# Substitutions in a minibinder against an Enterococcus peptidase C51 protein

The target is a peptidase C51 domain-containing protein from Enterococcus.

Target sequence: MVIYDKGLNHLKSKLNQGIGNYQCYAVAAEYSGVMCGPDLGGGTYFDQLDPVDEELIYSATDIGIAYKWSEYGWSVIKNPIYEDLEVGSILCFERNVKISDDFTTHEEYGHCAVIRGLDNDMIQTYEQKGELGEIVADYDRYFYGTETIASVIIPPDFSGEPTDFVHGQAPIEERM

Starting binder sequence: MEPLDLTREEVRELVDGGDKEAPKRVLRELVKEGRKNPELRAEYRRQAAAFVEFYADARARRR

This is the structural model for those sequences.
């Protein structure tokens, strides 16, 4: 049993159902809540979450920098390489980038996911408001490069000190 | 050091106690202790996974 099993099973139990406000952000918010992480949400909750900047709370792209993840034991890697990705992480895509043959992320709000699996440059995810609409669904996203992913937010795994940011193309000594 | 290997009932009481930050502090302390003690990493990982399970169940029960 690993720390994120309950979070992934919770999202699996929501397959084919809409959650929260039916947007992609709601998947990250629900997952973080189940995982005893920060409370993610609209402006009414930021007084409780000590956000870095209130302008960062509206885009899924910005989830990794909008909250103090390290205070909850999570680690954030900016622009990760594929090998930085871990099952159970929140994945925040950049804005207006292709993440599959049929899906380009929103130009303003970006997109986000929770990683349920990794295989041969593919990222298996739970998402809402992908190609299948405003329901939680399984997706396969191809890793097109570090420039398509703003951040990956890794749940506590005891492998090193939590970080707010580690550049994905630079050595990641904190992880060792 | 506070006890960190909480039972399901103790986690439920913590969640029901009204301080929504208290469970998050417990998990943060579990992670911190596991990082300080790498020879016990598997045990602290087990405790954290159990805690998250009990927390998620307690949270869902209140809804």
């Amino acid at each position: 049993m690993v720390i994120y099993d309950k979070g992934l099973n919770h999202l699996k139990s929501k397959l084919n159902q809409g959650i929260g406000n039916y947007q992609c952000y709601a998947v990250a918010a629900e997952y973080s809540g189940v995982m005893c992480g920060p409370d993610l949400g609209g402006g009414t909750y930021f007084d409780q979450l000590d956000p870095v900047d209130e302008e960062l709370i509206y885009s899924a792209t910005d989830i990794g920098i909008a909250y103090k993840w390290s205070e909850y034991g999570w680690s954030v890697i900016k622009n990760p390489i594929y090998e930085d990705l871990e099952v159970g992480s929140i994945l925040c895509f950049e804005r207006n980038v292709k993440i599959s043959d049929d899906f380009t992320t929103h130009e303003e709000y970006g997109h986000c996911a929770v990683i349920r699996g990794l295989d041969n440059d593919m990222i298996q995810t739970y998402e809402q408001k992908g190609e299948l609409g405003e329901i939680v669904a399984d997706y396969d996203r191809y890793f097109y490069g570090t420039e398509t992913i703003a951040s990956v937010i890794i749940p506590p795994d005891f492998s090193g000190e939590p970080t707010d940011f580690v550049h994905g193309q630079a050595p990641i000594e904190e992880r060792m | 050091m506070e006890p960190l290997d909480l039972t399901r009932e103790e986690v439920r009481e913590l969640v029901d106690g009204g301080d929504k930050e208290a469970p998050k502090r417990v998990l943060r302390e579990l992670v911190k202790e596991g990082r300080k003690n790498p020879e016990l990493r598997a045990e602290y990982r087990r405790q954290a996974a159990a805690f998250v399970e009990f927390y998620a169940d307690a949270r869902a029960r209140r809804r």

Every structure here is computed, and every effect comes from comparing predicted interfaces rather than from measurement.

## Y55F

When it comes to Y55F, predicted binding gets worse. Binder Tyr55, on helix 3, rests against target Cys36, whereas the mutant cannot be placed reliably. Only the hydroxyl is removed, suggesting that a polar tip matters here. The starting binder remains the parent sequence.

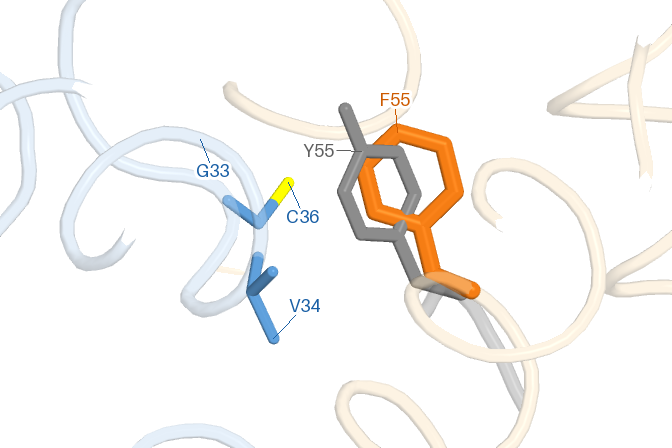
Y55F overlaid on the parent pose near target Gly33, Val34 and Cys36, with the old side chain gray, the new one orange and target residues blue. Throughout, dashed lines are the polar contacts of just the one model drawn; the text follows the consensus of the predictions, so the two can differ.

## E21R and G34L

Computationally, the binder carrying E21R and G34L binds less well than the parent sequence. On binder helix 2, Glu21 lies near the like-charged target Asp39, and Gly34 has no steady contact. Reversing the charge looks attractive, but the mutant has no dependable pose, and neither substitution can be blamed alone.

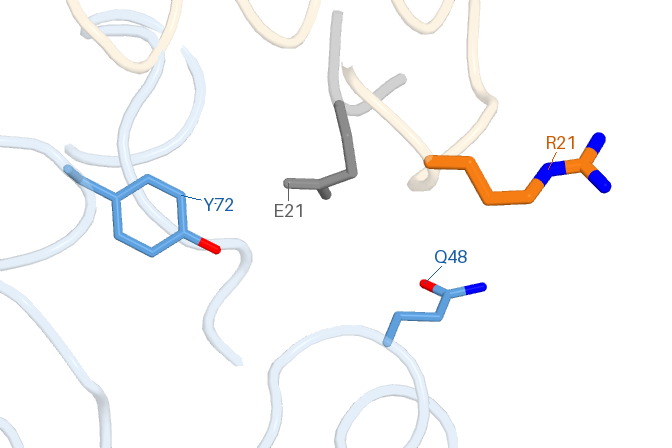
E21R overlaid on the parent pose, with target Gln48 and Tyr72.

## R45A and Y55M

Our model estimates that R45A with Y55M diminishes binding. Binder Arg45, on helix 3, hydrogen-bonds to the target's Asp157 backbone and leans on its Phe158. Alanine cannot reach as far, and methionine lacks the hydroxyl of binder Tyr55. Either loss might explain why no clear pose emerges.

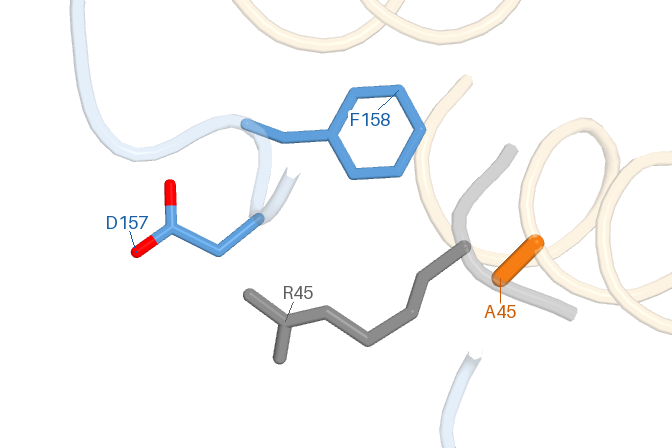
R45A overlaid on the parent pose, with target Asp157 and Phe158.

## L27F

With L27F, predicted binding improves. Binder Leu27, on helix 2, only grazes target Met35 and Cys36, while phenylalanine settles against that cysteine. The larger ring probably fills hydrophobic space that leucine leaves open. This mutant becomes the parent sequence.

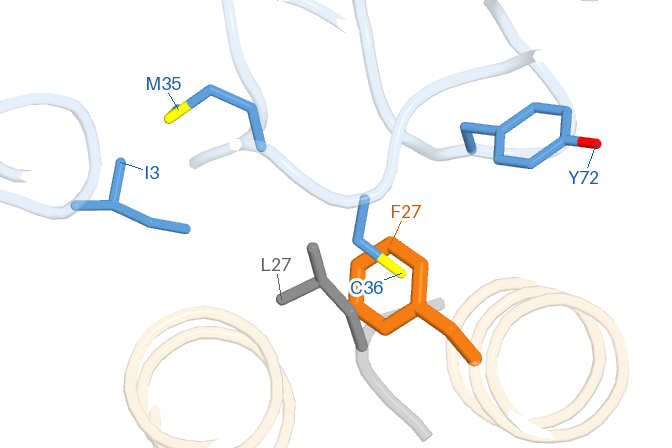
L27F with target Ile3, Met35, Cys36 and Tyr72.

## R45Q and Y55Q

Let's talk about R45Q and Y55Q. Together they are predicted to help binding. Binder Gln45 keeps contact with target Phe158 but hydrogen-bonds to the backbone of target Met1 instead of Asp157. Binder Gln55 lies against target Val34 and Cys36, as the tyrosine does in the parent sequence.

The pose also shifts: binder Phe27 reaches target Ile3, binder Val31 moves from target Tyr72 and Gly73 to Pro156, and binder Arg35 switches its hydrogen bond from the backbone of target Ser70 to that of Gly73. The credit cannot be divided, and both substitutions carry forward.

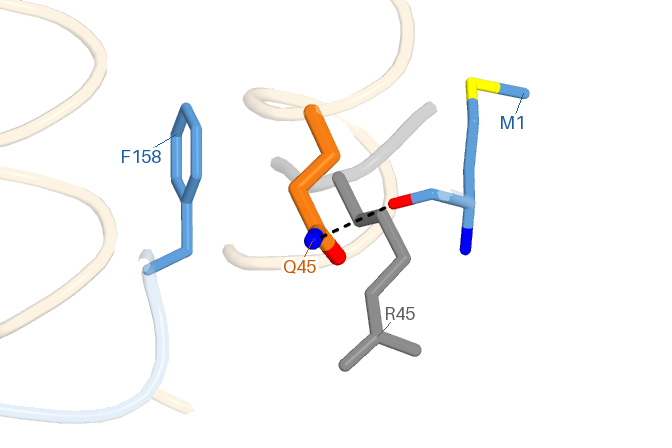
R45Q with target Met1 and Phe158, the old binder overlaid on the new pose.

## K24Y

Now, when it comes to K24Y, modelled binding gets much worse. Binder Lys24, on helix 2, forms a salt bridge with target Asp39 and touches target Cys36 and Tyr72. Tyrosine is neutral and bulky, which may be why the mutant finds no reliable placement. Lysine stays.

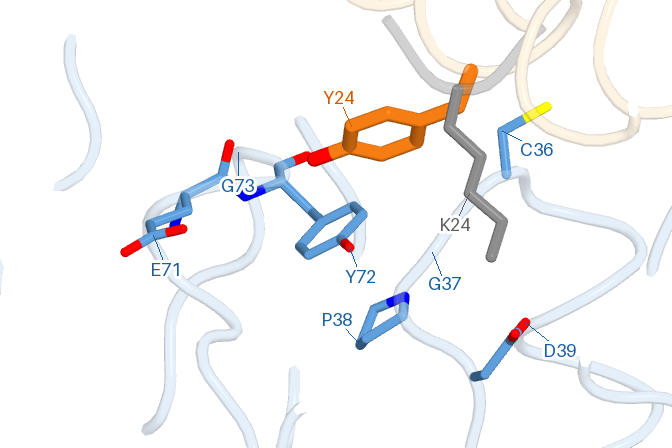
K24Y overlaid on the parent pose, with target Cys36, Gly37, Asp39 and Tyr72.

## R59Y

Computationally, the R59Y mutant compares favorably with the parent sequence. Binder Arg59, on helix 3, forms a salt bridge with target Glu30 and contacts target Gly33 and Val34. Tyrosine gives up the charge pair but touches all three and adds target Tyr45 and Phe46. Aromatic packing apparently outweighs the salt bridge, and R59Y joins the parent sequence. Binder Gln55 also gains a hydrogen bond to the target's Gly33 backbone.

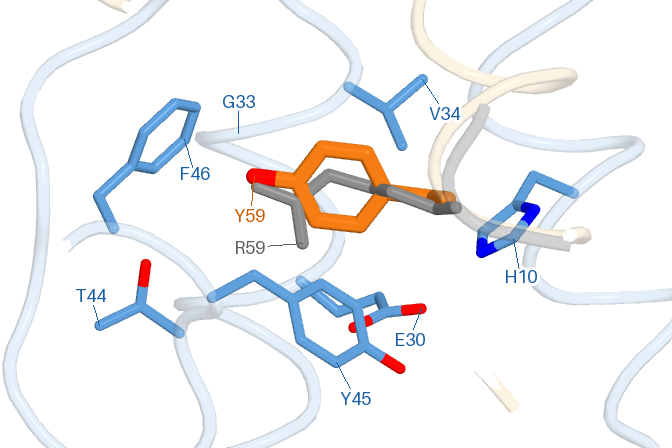
R59Y with target Glu30, Gly33, Val34, Tyr45 and Phe46.

## R41K

Our model estimates that R41K leaves binding about the same. Binder Arg41, on helix 3, touches target Phe158 and Ser159 and hydrogen-bonds to the former's backbone. Lysine keeps only the packing against Phe158, and binder Gln45 loses its bond to target Met1, so neither hydrogen bond seems decisive. The parent sequence keeps arginine.

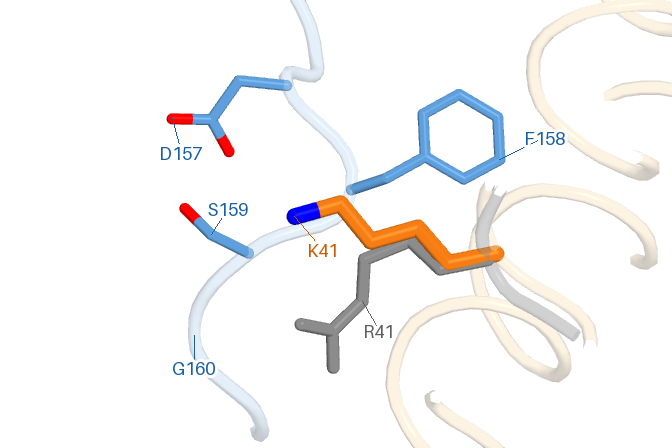
R41K beside target Asp157, Phe158, Ser159 and Gly160.

## A48G

With A48G, predicted binding weakens sharply. The methyl group of binder Ala48 sits against target Phe158, whereas glycine merely brushes target Ile3. Glycine's flexibility may also loosen helix 3, compounding the lost packing. Alanine stays.

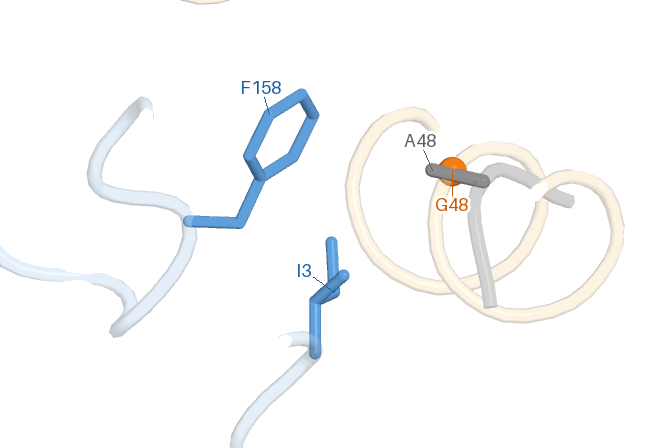
A48G with target Ile3 and Phe158.

## K20H and Q55N

Let's talk about K20H and Q55N. The pair is predicted to hurt binding badly. Binder position 20, in a loop, has no steady contact before or after. Binder Asn55 keeps the hydrogen bond to target Gly33 but, one carbon shorter, loses the packing against target Val34 and Cys36. That is the likelier cause, though this mutant does not isolate it. Neither substitution is kept.

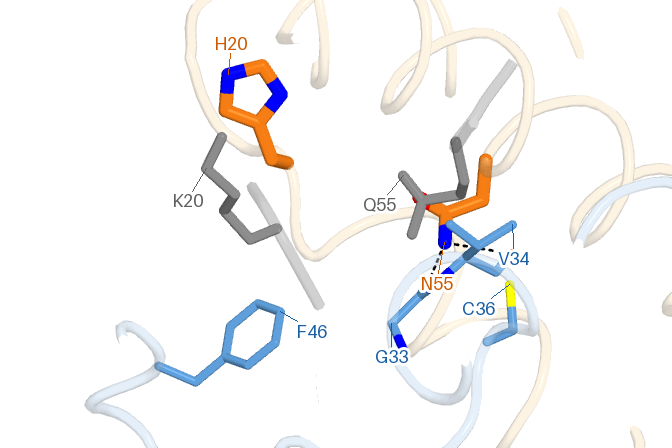
Q55N and K20H with target Gly33, Val34, Cys36 and Phe46.

## A56Q

When it comes to A56Q, computed binding gets worse. Binder Ala56, on helix 3, touches target His10. Glutamine adds a hydrogen bond to that histidine and reaches target Val34, while binder Gln45 loses its bond to target Met1. The contacts do not readily explain the decline, and the substitution is dropped.

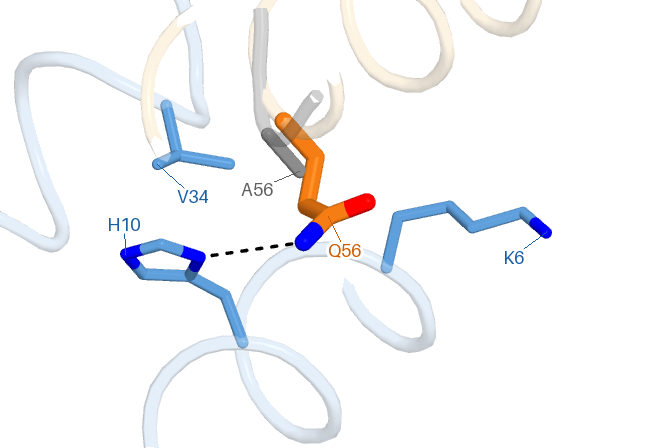
A56Q with target Lys6, His10 and Val34.

## R46K and E53R

Computationally, the binder carrying R46K and E53R binds far less well than the parent sequence. On helix 3, binder Arg46 touches target Met1 and binder Glu53 touches target Lys6. The mutant has no trustworthy pose. An arginine facing that lysine could be repelled, but R46K may contribute too, and both are discarded.

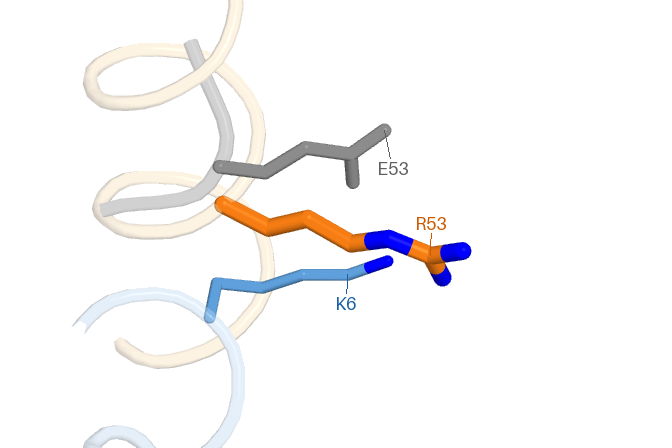
E53R overlaid on the parent pose, with target Lys6.

## V31M

Our model estimates that V31M makes little difference to binding. Binder Val31, on helix 2, contacts target Pro156 and Phe158, and methionine adds target Ile3 and Asp157. Meanwhile, binder Arg35 loses its bond to target Gly73, and binder Ala48 parts from target Phe158. Gains and losses plausibly cancel, and valine stays.

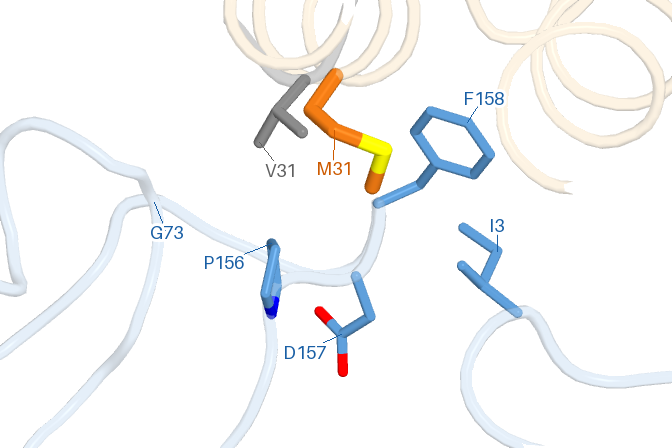
V31M with target Ile3, Gly73, Pro156, Asp157 and Phe158.

## V52M

With V52M, modelled binding weakens. Binder Val52, on helix 3, nestles against target Lys6, Val34 and Met35. Methionine keeps these and adds target Ile3, but the longer chain may disturb the fit: although new contacts form elsewhere, binder Val31, Arg35 and Glu53 lose target Pro156, Gly73 and Lys6, respectively. The parent sequence is unchanged.

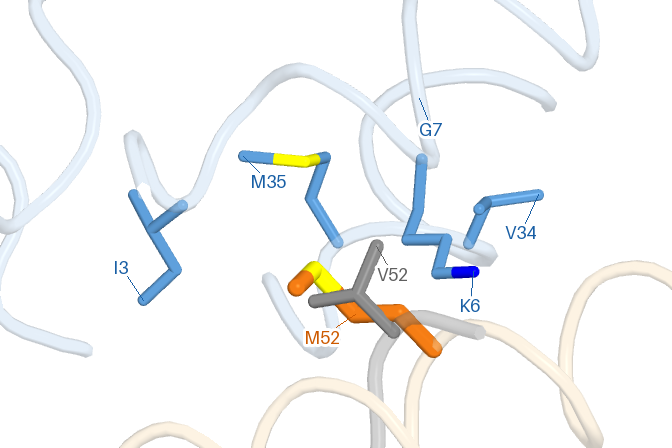
V52M with target Ile3, Lys6, Val34 and Met35.

## Q55Y and Y59L

Let's talk about Q55Y and Y59L. Together they greatly hurt predicted binding. They replace binder Gln55, which hydrogen-bonds to target Gly33, and binder Tyr59, whose ring meets target Tyr45 and Phe46. Lost aromatic packing is a plausible cause, but the mutant's placement is uncertain and the two effects cannot be separated. Neither carries forward.

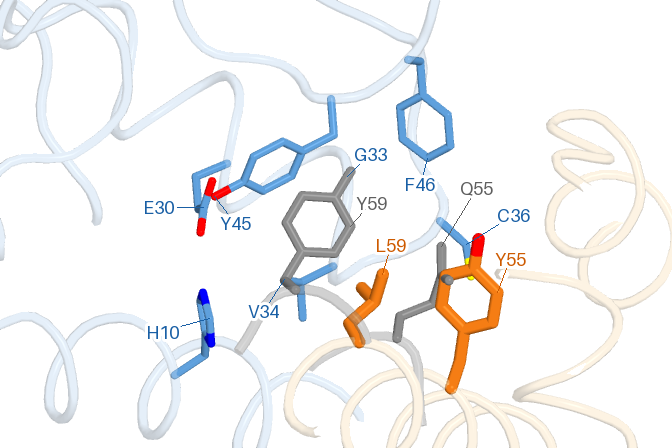
Y59L and Q55Y overlaid on the parent pose, with target Gly33, Val34, Cys36, Tyr45 and Phe46.

## Q55L

Now, when it comes to Q55L, predicted binding gets far worse. Leucine cannot form the hydrogen bond that binder Gln55 makes to the target's Gly33 backbone, and it only skims target Gly33, Val34 and Cys36. This single substitution suggests that the site needs polarity as well as reach. Glutamine stays.

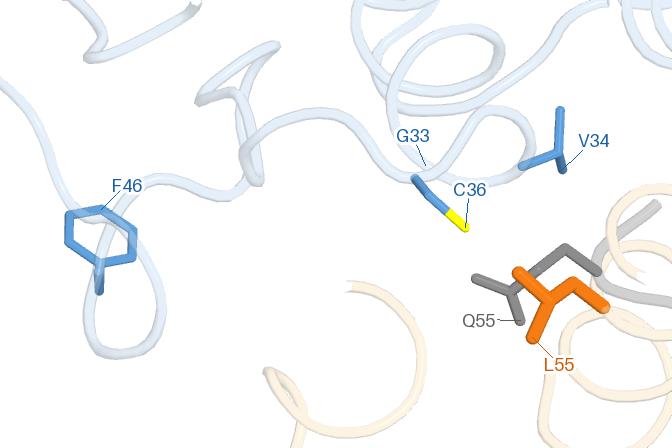
Q55L with target Gly33, Val34, Cys36 and Phe46.

## Y44F and Q55Y

Computationally, the mutant carrying Y44F and Q55Y compares very unfavorably with the parent sequence. Binder Tyr55 retains glutamine's hydrogen bond and packing partners, but on the same helix, binder Phe44 loses the contact that Tyr44 makes with target Phe158. The pose shifts, pulling binder Phe27, Val31 and Arg35 from target Ile3, Pro156 and Gly73, respectively. Either substitution could be responsible, and both are dropped.

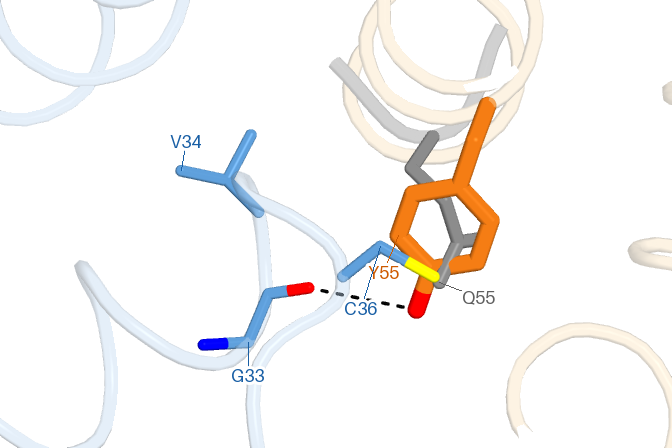
Q55Y with target Gly33, Val34 and Cys36, the old binder overlaid on the new pose.

## R63F

Our model estimates that R63F leaves binding essentially unchanged. Binder Arg63 sits near the like-charged target Lys14, while phenylalanine rests on target Tyr45. The exchange looks favorable, but the end of the chain may be too mobile to matter. It is not adopted.

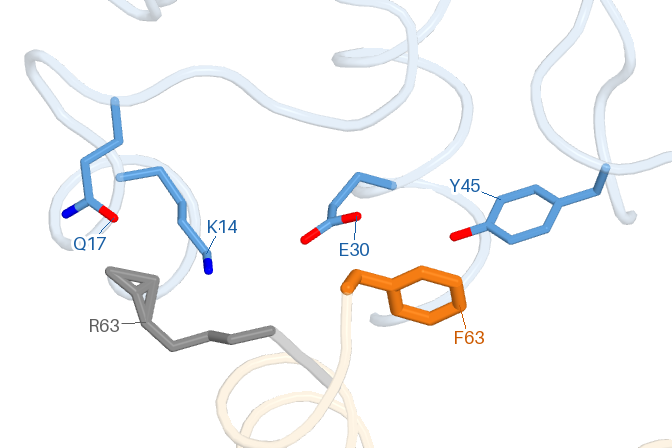
R63F with target Lys14, Gln17, Glu30 and Tyr45.

## The final sequence and what the target wants

The best design carries L27F, R45Q, Y55Q and R59Y. It has a confidently modelled interface and is predicted to bind far better than the starting binder.

Final binder sequence: MEPLDLTREEVRELVDGGDKEAPKRVFRELVKEGRKNPELRAEYQRQAAAFVEFQADAYARRR

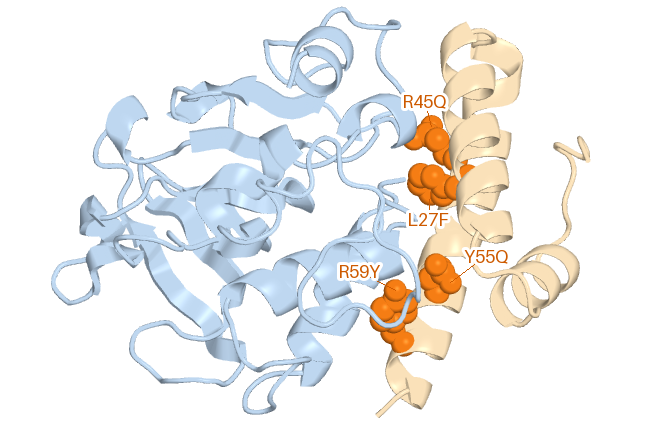
The final complex, with the target pale blue, the binder pale orange and side chains that differ from the start as orange spheres.

The predictions favor aromatic rings at two binder positions: Phe27 against target Ile3, Cys36 and Pro156, and Tyr59 against target Tyr45 and Phe46. At binder position 55 they favor glutamine, which hydrogen-bonds to the target's Gly33 backbone while lying along its Val34 and Cys36. Binder Gln45 accompanies it, though its own contribution is not isolated.

They also favor keeping the binder's positive Lys24 opposite target Asp39, its small Ala48 against target Phe158, and its compact Val52 against target Val34 and Met35. Binder positions 31, 41 and 63 tolerate the substitutions tried, without gain.

In the binder, the predictions argue against tyrosine at 24, glycine at 48, leucine or phenylalanine at 55, and longer side chains at 52 and 56, even when these add contacts. Phenylalanine at 44, arginine at 53, asparagine at 55 and leucine at 59 are also suspect, but only on the evidence of paired substitutions.